Biochemist: The target is a carrier domain-containing protein from Acetobacter: MIDVARQVTRIIAEETSRKEEDISRESSLSNDLGMNSDALLDLGLSLEDHFGIEITLADAARVLIALSTVQDVIDLIVQKTPR

The starting antibody Fv, with heavy (HC) and light (LC) chains each numbered sequentially, is: VH: QVQLQESGAELVRPGASVKLSCKASGYTSTSSRMNWVKQRPGQGLEWIGNIGPYNGNTNYNQKFKDKATLTVDKSSNTAYIQLSSPTSEDSAVYYCTRLYKLLYYWGQGTTLTVSA VL: DIQLTQSPALMSASPGEKVTMTCSASSSVYRFYWYQQKPRSSPKPWIYLASNLASGVPARFSGSGSGTSYSLTISSMEAEDAATYYCQQSIFLYITFGGGTKLELK

This is the structural model for those sequences.
């Protein structure tokens, strides 16, 4: 059983050099967390590697974008993770 | 600064217990999977498998499934590879490597020599 | 299982020559990398995601390709470029390496 929300938040914290406690589920990836295009690409690769899932170009274009929130990313991973 | 520090070189007899380590520094505990790679003298790179730092889930190259056992100690941020019943065919440099910031970072390698 | 076949296994080049080596995959790969390895050293990241140079890699190097066909090019050979180059793919949880191309200074 995987705590997806906590694991996604940890990965985003590492990508943005922040403490987990400073990241809320409502934080926007760009406006609140400062992620540019390279950081969003790296986030996608890190999520795939960590969870062993495929994040398609269509998924990335919908969810790994500037206005998406941490919760939007969590929801994508939950959708992609078995069980 | 991200670093992977592997354990020192080992010389063992066939069948002796062998466990190599790779300690990560500059990462949080939620970092990418740790991969292990074998390189025999004068030969190419072979992927052995990887292990997830959070739940210890493993994936193995089928060639190494009965040879290698991967474990992790989250409290020390250290990954391990144990080789069952080492033979001279297991003499090689063993690398750990993991994805960080778009690139795979590599340890310095541990040379294992299994005496004939 | 994805197989990576590097060509040629061994090649030589004089200083200033253009060098091209290839890596063919048995099926489409997702994430693609090149490494440089010199004797007694760990592989060094050289090119990531097919075409991006790792930090410190000279601008004379370039990578290209997609799907099943990838190449590494050196526009003008330098003595320090003599090394073995490995291609790598990653698809989700699995990694595969090519057999390597040994590049020697002529």
């Amino acid at each position: 059983m995987i705590d997806v929300a906590r694991q996604v938040t940890r990965i985003i914290a590492e990508e943005t050099s922040r403490k987990e406690e400073d990241i809320s589920r409502e934080s926007s990836l760009s406006n609140d967390l400062g992620m540019n295009s390279d950081a969003l690409l790296d986030l996608g690769l890190s999520l795939e590697d960590h969870f062993g899932i495929e994040i398609t170009l269509a998924d990335a274009a919908r969810v790994l974008i500037a206005l998406s929130t941490v919760q939007d990313v969590i929801d994508l991973i939950v959708q992609k993770t078995p069980r | 600064q991200v670093q992977l520090q592997e354990s020192g070189a080992e010389l063992v007899r066939p069948g002796a217990s062998v466990k190599l380590s790779c300690k990560a520094s500059g990462y949080t505990s939620t970092s990418s999977r740790m991969n292990w790679v074998k390189q025999r003298p004068g030969q190419g790179l072979e992927w052995i498998g990887n292990i997830g730092p959070y739940n210890g889930n493993t994936n193995y190259n089928q060639k190494f499934k009965d040879k290698a056992t991967l474990t992790v100690d989250k409290s020390s941020n250290t990954a391990y590879i144990q080789l069952s019943s080492p033979t001279s065919e297991d003499s090689a440099v063993y690398y750990c490597t993991r994805l960080y910031k778009l690139l795979y970072y590599w340890g310095q390698g541990t040379t294992l020599t299994v005496s004939a | 299982d994805i197989q990576l076949t590097q060509s040629p296994a061994l090649m030589s080049a004089s200083p200033g020559e253009k060098v091209t080596m290839t890596c063919s995959a048995s099926s489409s790969v997702y994430r693609f990398y090149w490494y440089q390895q010199k004797p007694r050293s760990s592989p060094k990241p050289w090119i990531y995601l097919a075409s991006n140079l790792a930090s410190g890699v000279p601008a004379r190097f370039s990578g290209s390709g997609s799907g099943t066909s990838y190449s590494l090019t050196i526009s003008s050979m330098e003595a320090e470029d003599a090394a073995t180059y490995y291609c790598q793919q990653s698809i989700f949880l699995y990694i595969t390496f090519g057999g390597g191309t040994k590049l020697e200074l002529k």

Structural biologist: Every structure and binding effect here is a computed prediction, and none is a measurement.

Biochemist: What does HC K101H, in CDR-H3, do?

Structural biologist: The starting design has no reliable placement on the target, so K101 has no known partner. The mutation is expected to hurt. The placement stays uncertain with histidine, leaving no contacts to explain why.

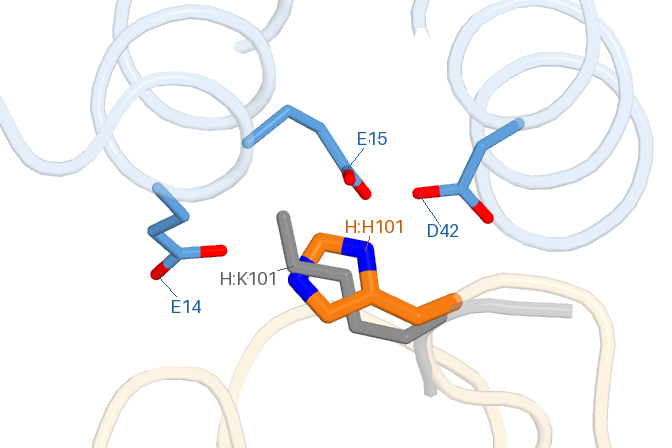
HC K101H with target E14, E15 and D42, showing the old side chain in gray, the new one in orange and the target in blue. Here and below, any dashes link polar atoms that lie close in one sampled model; the text goes by what most predictions agree on, which may be fewer bonds.

Biochemist: And LC L93G, in CDR-L3?

Structural biologist: L93 likewise has no assignable contacts. Removing its side chain is expected to hurt, and the complex remains undefined.

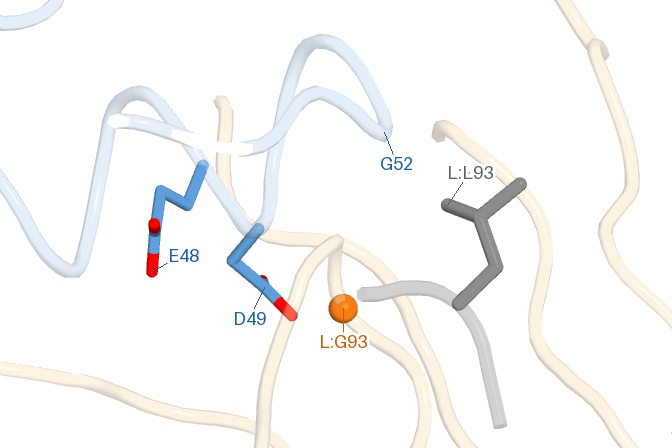
LC L93G with target E48, D49 and G52.

Biochemist: What about LC R31S, in CDR-L1?

Structural biologist: What R31 touches is unclear at this stage. Serine is expected to hurt, again with no settled pose. Losing a positive charge may be costly against an acidic target, but that is only a guess.

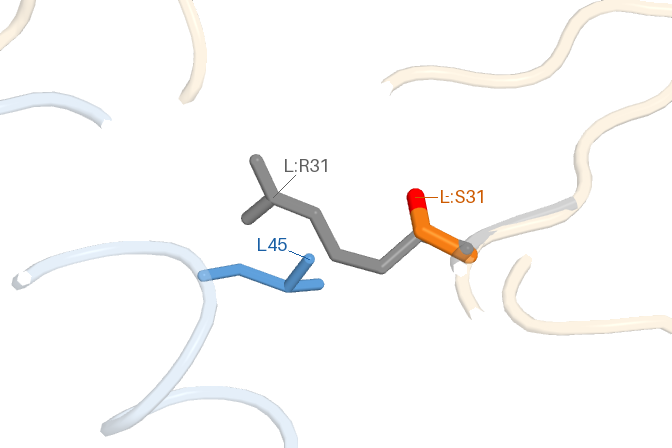
Overlay of LC R31S with target L45.

Biochemist: Suppose HC Y54F in CDR-H2 comes with HC L102F in CDR-H3.

Structural biologist: Neither original residue has an established partner. Together the mutations are expected to hurt. No trustworthy interface emerges, and their effects cannot be separated.

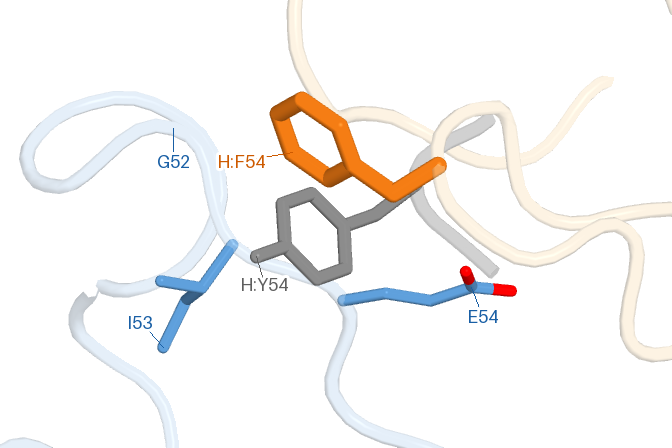
Overlay of HC Y54F with target G52, I53 and E54.

Biochemist: How does LC F92Y, in CDR-L3, fare?

Structural biologist: F92 has no defined contacts either. Tyrosine is expected to help, and this mutant becomes the current lead. The antibody now takes a definite position, with Y92 lying against I53 and E54 in a target loop and hydrogen bonding to the backbone of target G52. The added hydroxyl plausibly helps settle this pose by supplying a polar link that phenylalanine cannot.

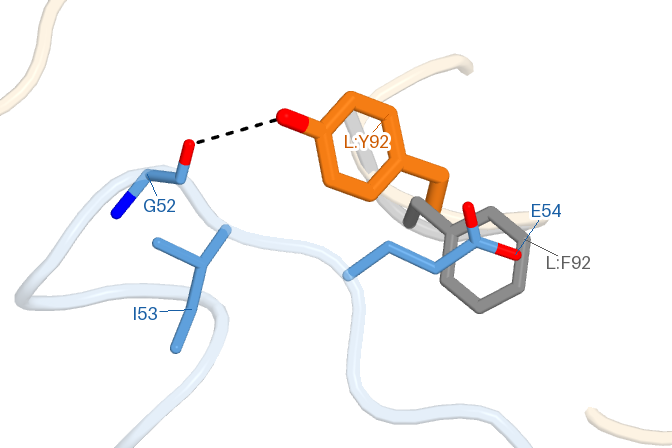
Overlay of LC F92Y with target G52, I53 and E54.

Biochemist: On that lead, what do HC P53S and HC L102V do?

Structural biologist: P53, in CDR-H2, rests on target H50. L102 lies against L41 and D42 on a target helix, and its backbone hydrogen bonds to D42. The pair is expected to hurt badly, and the pose dissolves. Serine may loosen its loop, or the shorter valine may fit the helix poorly; either could be responsible.

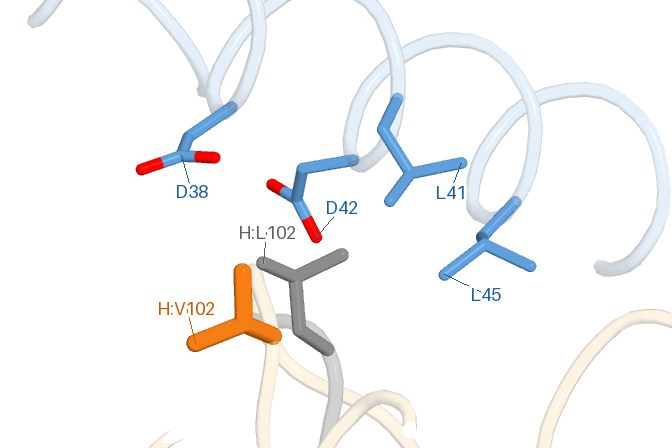
HC L102V with target D38, L41, D42 and L45.

Biochemist: What if HC S29N, in CDR-H1, is paired with HC Y54F?

Structural biologist: S29 hydrogen bonds to target E14, while Y54 sits against target I2, H50 and F51. This mutant is expected to hurt a great deal and has no dependable pose. Both mutations remove a hydroxyl, but I cannot tell which matters.

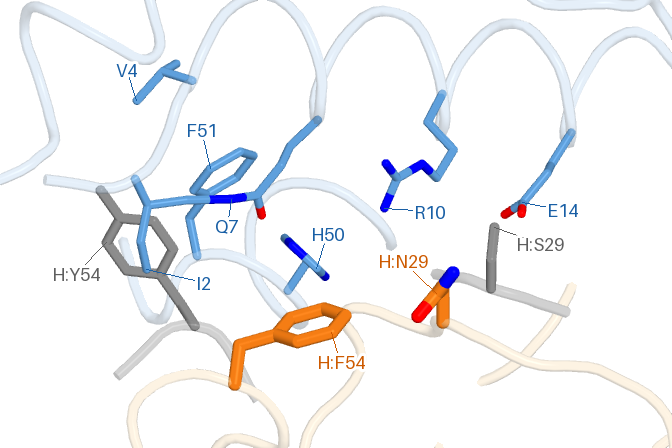
Overlay of HC S29N and Y54F with target I2, Q7, E14, H50 and F51.

Biochemist: And HC Y54Q alone?

Structural biologist: It replaces that same ring on target I2, H50 and F51. Glutamine is expected to hurt severely, leaving the binding mode uncertain. A flexible amide probably cannot cover this largely nonpolar patch as tyrosine does.

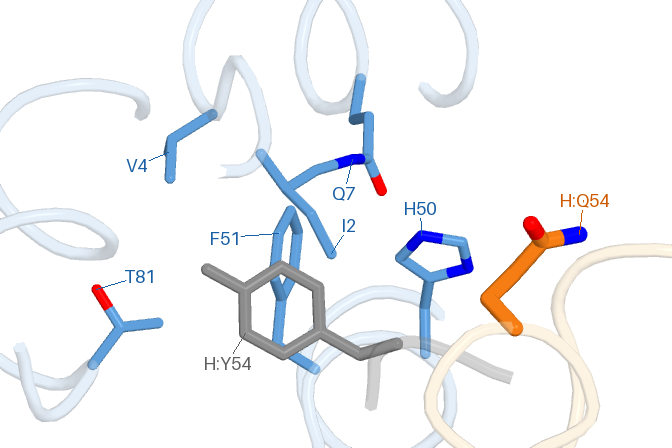
Overlay of HC Y54Q with target I2, Q7, H50 and F51.

Biochemist: What happens with HC S32D and HC R33Y, both in CDR-H1?

Structural biologist: S32 only grazes target D49, whereas R33 presses against it and hydrogen bonds to it through the binder's backbone. The combination is expected to hurt heavily, and no clear pose survives. Adding a negative charge and removing a positive one beside an aspartate could both be unfavorable.

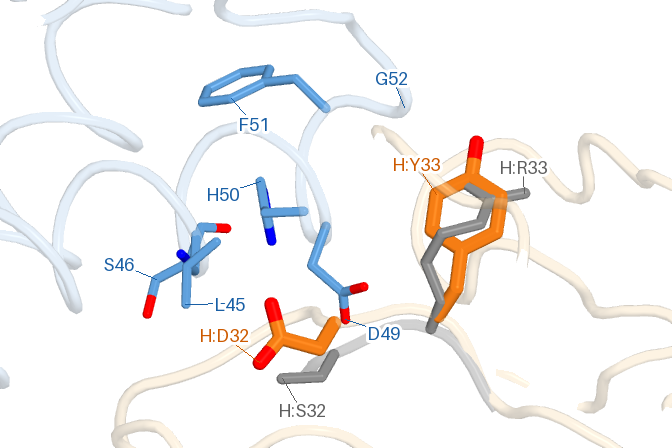
Overlay of HC S32D and R33Y with target S46, D49 and H50.

Biochemist: How about HC S29G with HC R33K?

Structural biologist: These alter the serine bonded to target E14 and the arginine on target D49. They are expected to hurt, though less drastically than the previous pair. The placement again becomes unreliable. Keeping the positive charge is not enough here, although the glycine may contribute to the loss.

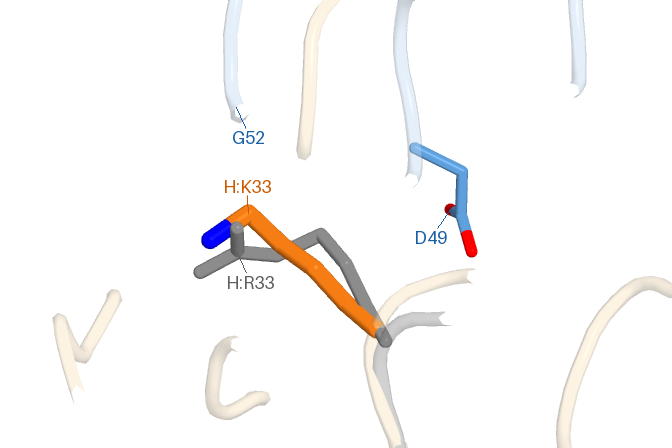
Overlay of HC R33K with target D49 and G52.

Biochemist: Staying in CDR-H1, what about HC T28S with HC S29F?

Structural biologist: Both original residues hydrogen bond to target E14, and T28 also leans on it. Little change is expected, so the current lead stays. S28 scarcely reaches E14 and F29 makes no lasting contact, but HC S31 picks up a hydrogen bond to E14. That replacement may offset the losses.

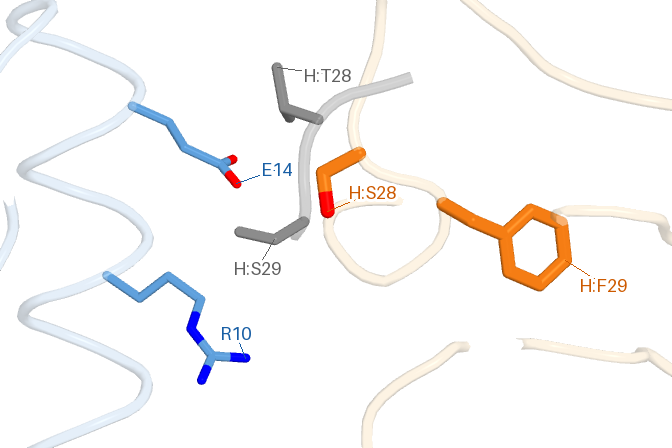
HC T28S and S29F with target R10 and E14.

Biochemist: What comes of HC G52L in CDR-H2 plus LC Y30R in CDR-L1?

Structural biologist: G52 has no consistent contact, and Y30 rests on target L57. The pair is expected to help greatly, and both mutations enter the current lead. L52 lies against target H50. R30 keeps the L57 contact, forms salt bridges with target E48 and E54, and hydrogen bonds to the backbone of target I55.

Nearby, HC S31 meets target I11, HC R33 bonds to the target H50 backbone, and HC L102 reaches target D38, while HC P53 leaves target H50 and HC Y54 leaves target F51. Fuller coverage of the histidine and better charge pairing are both plausible reasons, but neither mutation can take the credit alone.

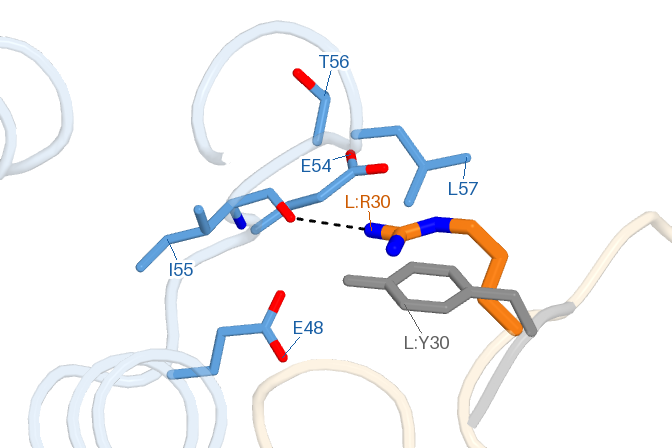
Overlay of LC Y30R with target E48, E54, I55, T56 and L57.

Biochemist: What does LC L93G do in this background?

Structural biologist: L93 now sits against target G52. This time glycine is expected to help, and it joins the current lead. G93 hardly touches G52, but LC I91 gains contact with target E54, while HC L102 loses target D38. Less bulk or a more flexible backbone may let CDR-L3 settle better. The same mutation is unfavorable in the starting design, so context matters.

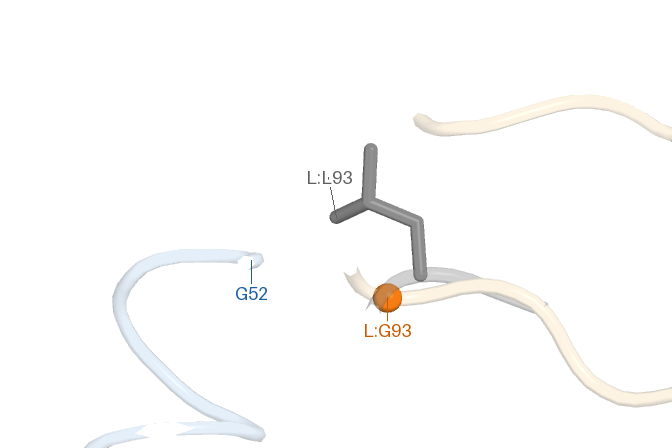
LC L93G with target G52.

Biochemist: And HC L52R together with LC Y92L?

Structural biologist: L52 covers target H50. Y92 lies along target I53 and E54, now hydrogen bonding to E54. The mutant is expected to hurt sharply and loses its defined pose. Arginine may suit the histidine contact poorly, or leucine may fit the target loop badly.

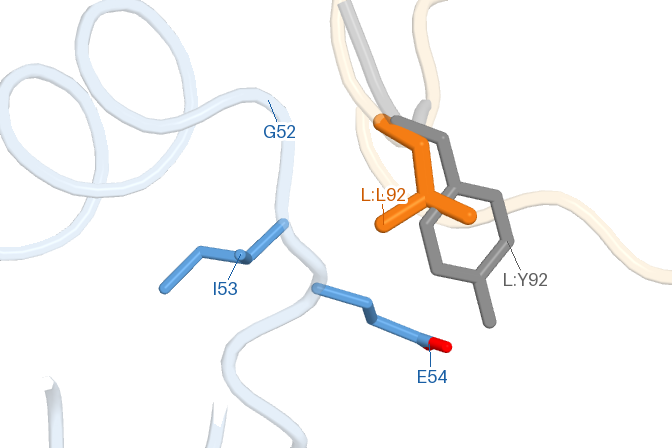
Overlay of LC Y92L with target G52, I53 and E54.

Biochemist: What about LC R30V with LC Y92A?

Structural biologist: Y92 has those same contacts, and R30 bonds to the target I55 backbone while touching target T56 and L57. No real change is expected, and the pair is not kept. V30 retains L57. A92 still touches I53 and E54, and its backbone bonds to target E48. LC R31 gains packing with E48 and takes over the I55 bond, which may compensate. So the tyrosine is dispensable here, casting some suspicion on HC L52R in the previous mutant.

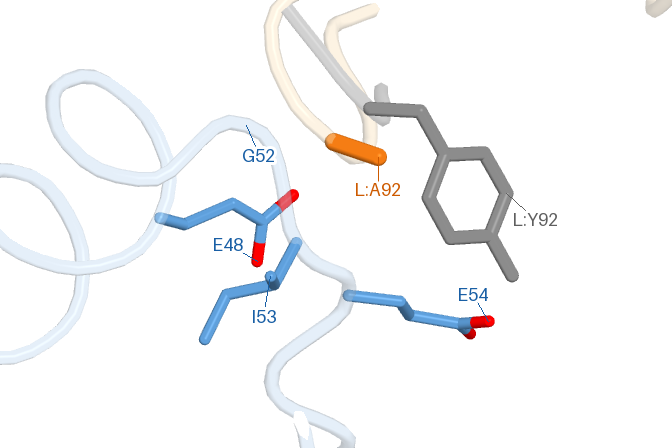
LC Y92A with target E48, G52, I53 and E54.

Biochemist: How does LC I91A, in CDR-L3, compare?

Structural biologist: I91 rests on target E54. Alanine is expected to make little difference, and the current lead stands. A91 has no persistent contact, which suggests this packing contributes little and is unlikely to explain the benefit of LC L93G.

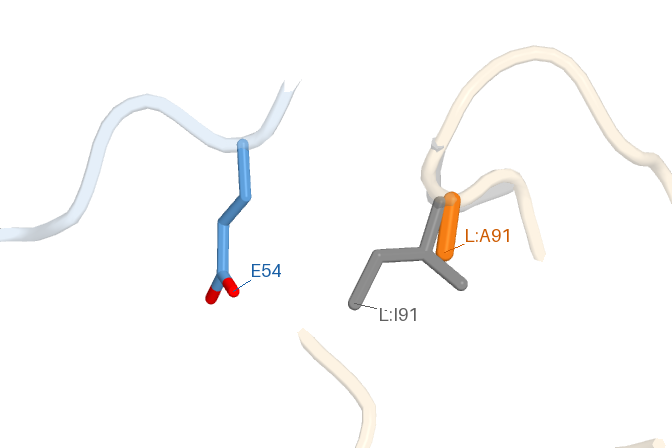
LC I91A with target E54.

Biochemist: And LC R30K?

Structural biologist: R30 holds the target I55 backbone and lies on target T56 and L57. The expected effect is about neutral, so arginine stays. Lysine keeps the I55 bond and trades the packing for a salt bridge with target E54, while HC T30 gains a hydrogen bond to target R10. The gains and losses seem to balance.

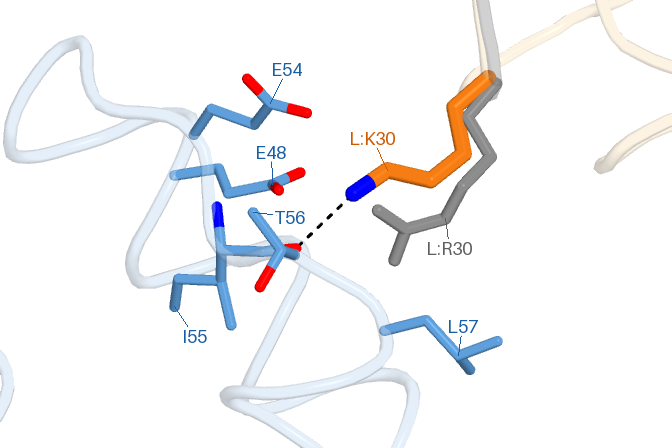
LC R30K with target E48, E54, I55, T56 and L57.

Biochemist: What does HC R33V do?

Structural biologist: R33 lies against target D49, bonds to it through its own backbone, and reaches the backbones of target D49 and H50 with its side chain. Valine is expected to hurt substantially. It still touches D49, but those hydrogen bonds vanish, and LC R30 loses target T56. New contacts do not make up for it: HC S31 with target E14, HC L102 with target D38, and a salt bridge from LC R31 to target D49. Arginine's reach and multiple hydrogen bond donors probably matter, consistent with the poor results of the pairs containing tyrosine or lysine here.

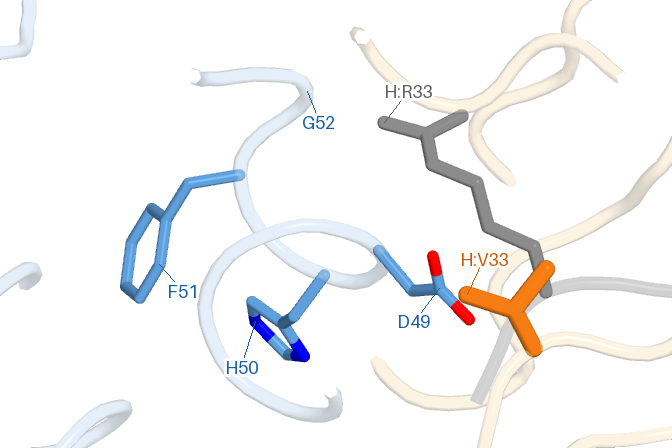
HC R33V with target D49, H50, F51 and G52.

Biochemist: Which design is best overall?

Structural biologist: The one carrying HC G52L and LC Y30R, F92Y and L93G. It has a confidently modelled interface and is predicted to bind far better than the start: VH: QVQLQESGAELVRPGASVKLSCKASGYTSTSSRMNWVKQRPGQGLEWIGNILPYNGNTNYNQKFKDKATLTVDKSSNTAYIQLSSPTSEDSAVYYCTRLYKLLYYWGQGTTLTVSA VL: DIQLTQSPALMSASPGEKVTMTCSASSSVRRFYWYQQKPRSSPKPWIYLASNLASGVPARFSGSGSGTSYSLTISSMEAEDAATYYCQQSIYGYITFGGGTKLELK

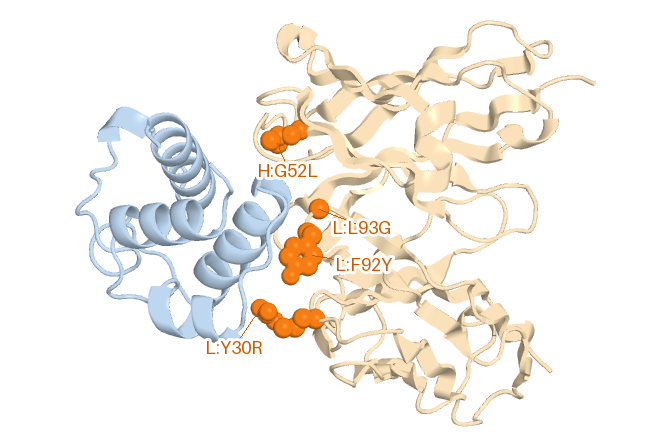
The final complex, with the target pale blue, the binder pale orange and side chains differing from the start as orange spheres.

Biochemist: So what does this target want from a binder?

Structural biologist: The predictions favor a firm hold on target D49 and H50, with arginine at HC 33 for hydrogen bonding and tyrosine at HC 54, which ends up against target Q7 and H50 and bonded to target D3. Leucine at HC 52 also covers H50. HC L99, HC L102 and LC L49 supply nonpolar contacts around target L41 and L45, and LC R31 pairs with target E48, though their individual contributions to this pose are unresolved.

The target loop from G52 to T56 appears more forgiving. Glycine is favored at LC 93 once the pose is established, LC 30 accepts arginine or lysine, and LC 91 accepts alanine. Tyrosine at LC 92 helps early, yet later gives way to alanine alongside LC V30 at little cost. The predictions argue most clearly against shortening HC R33 to valine or replacing the HC Y54 ring with glutamine, and suggest caution with a charge at HC 52 or an acidic residue beside target D49.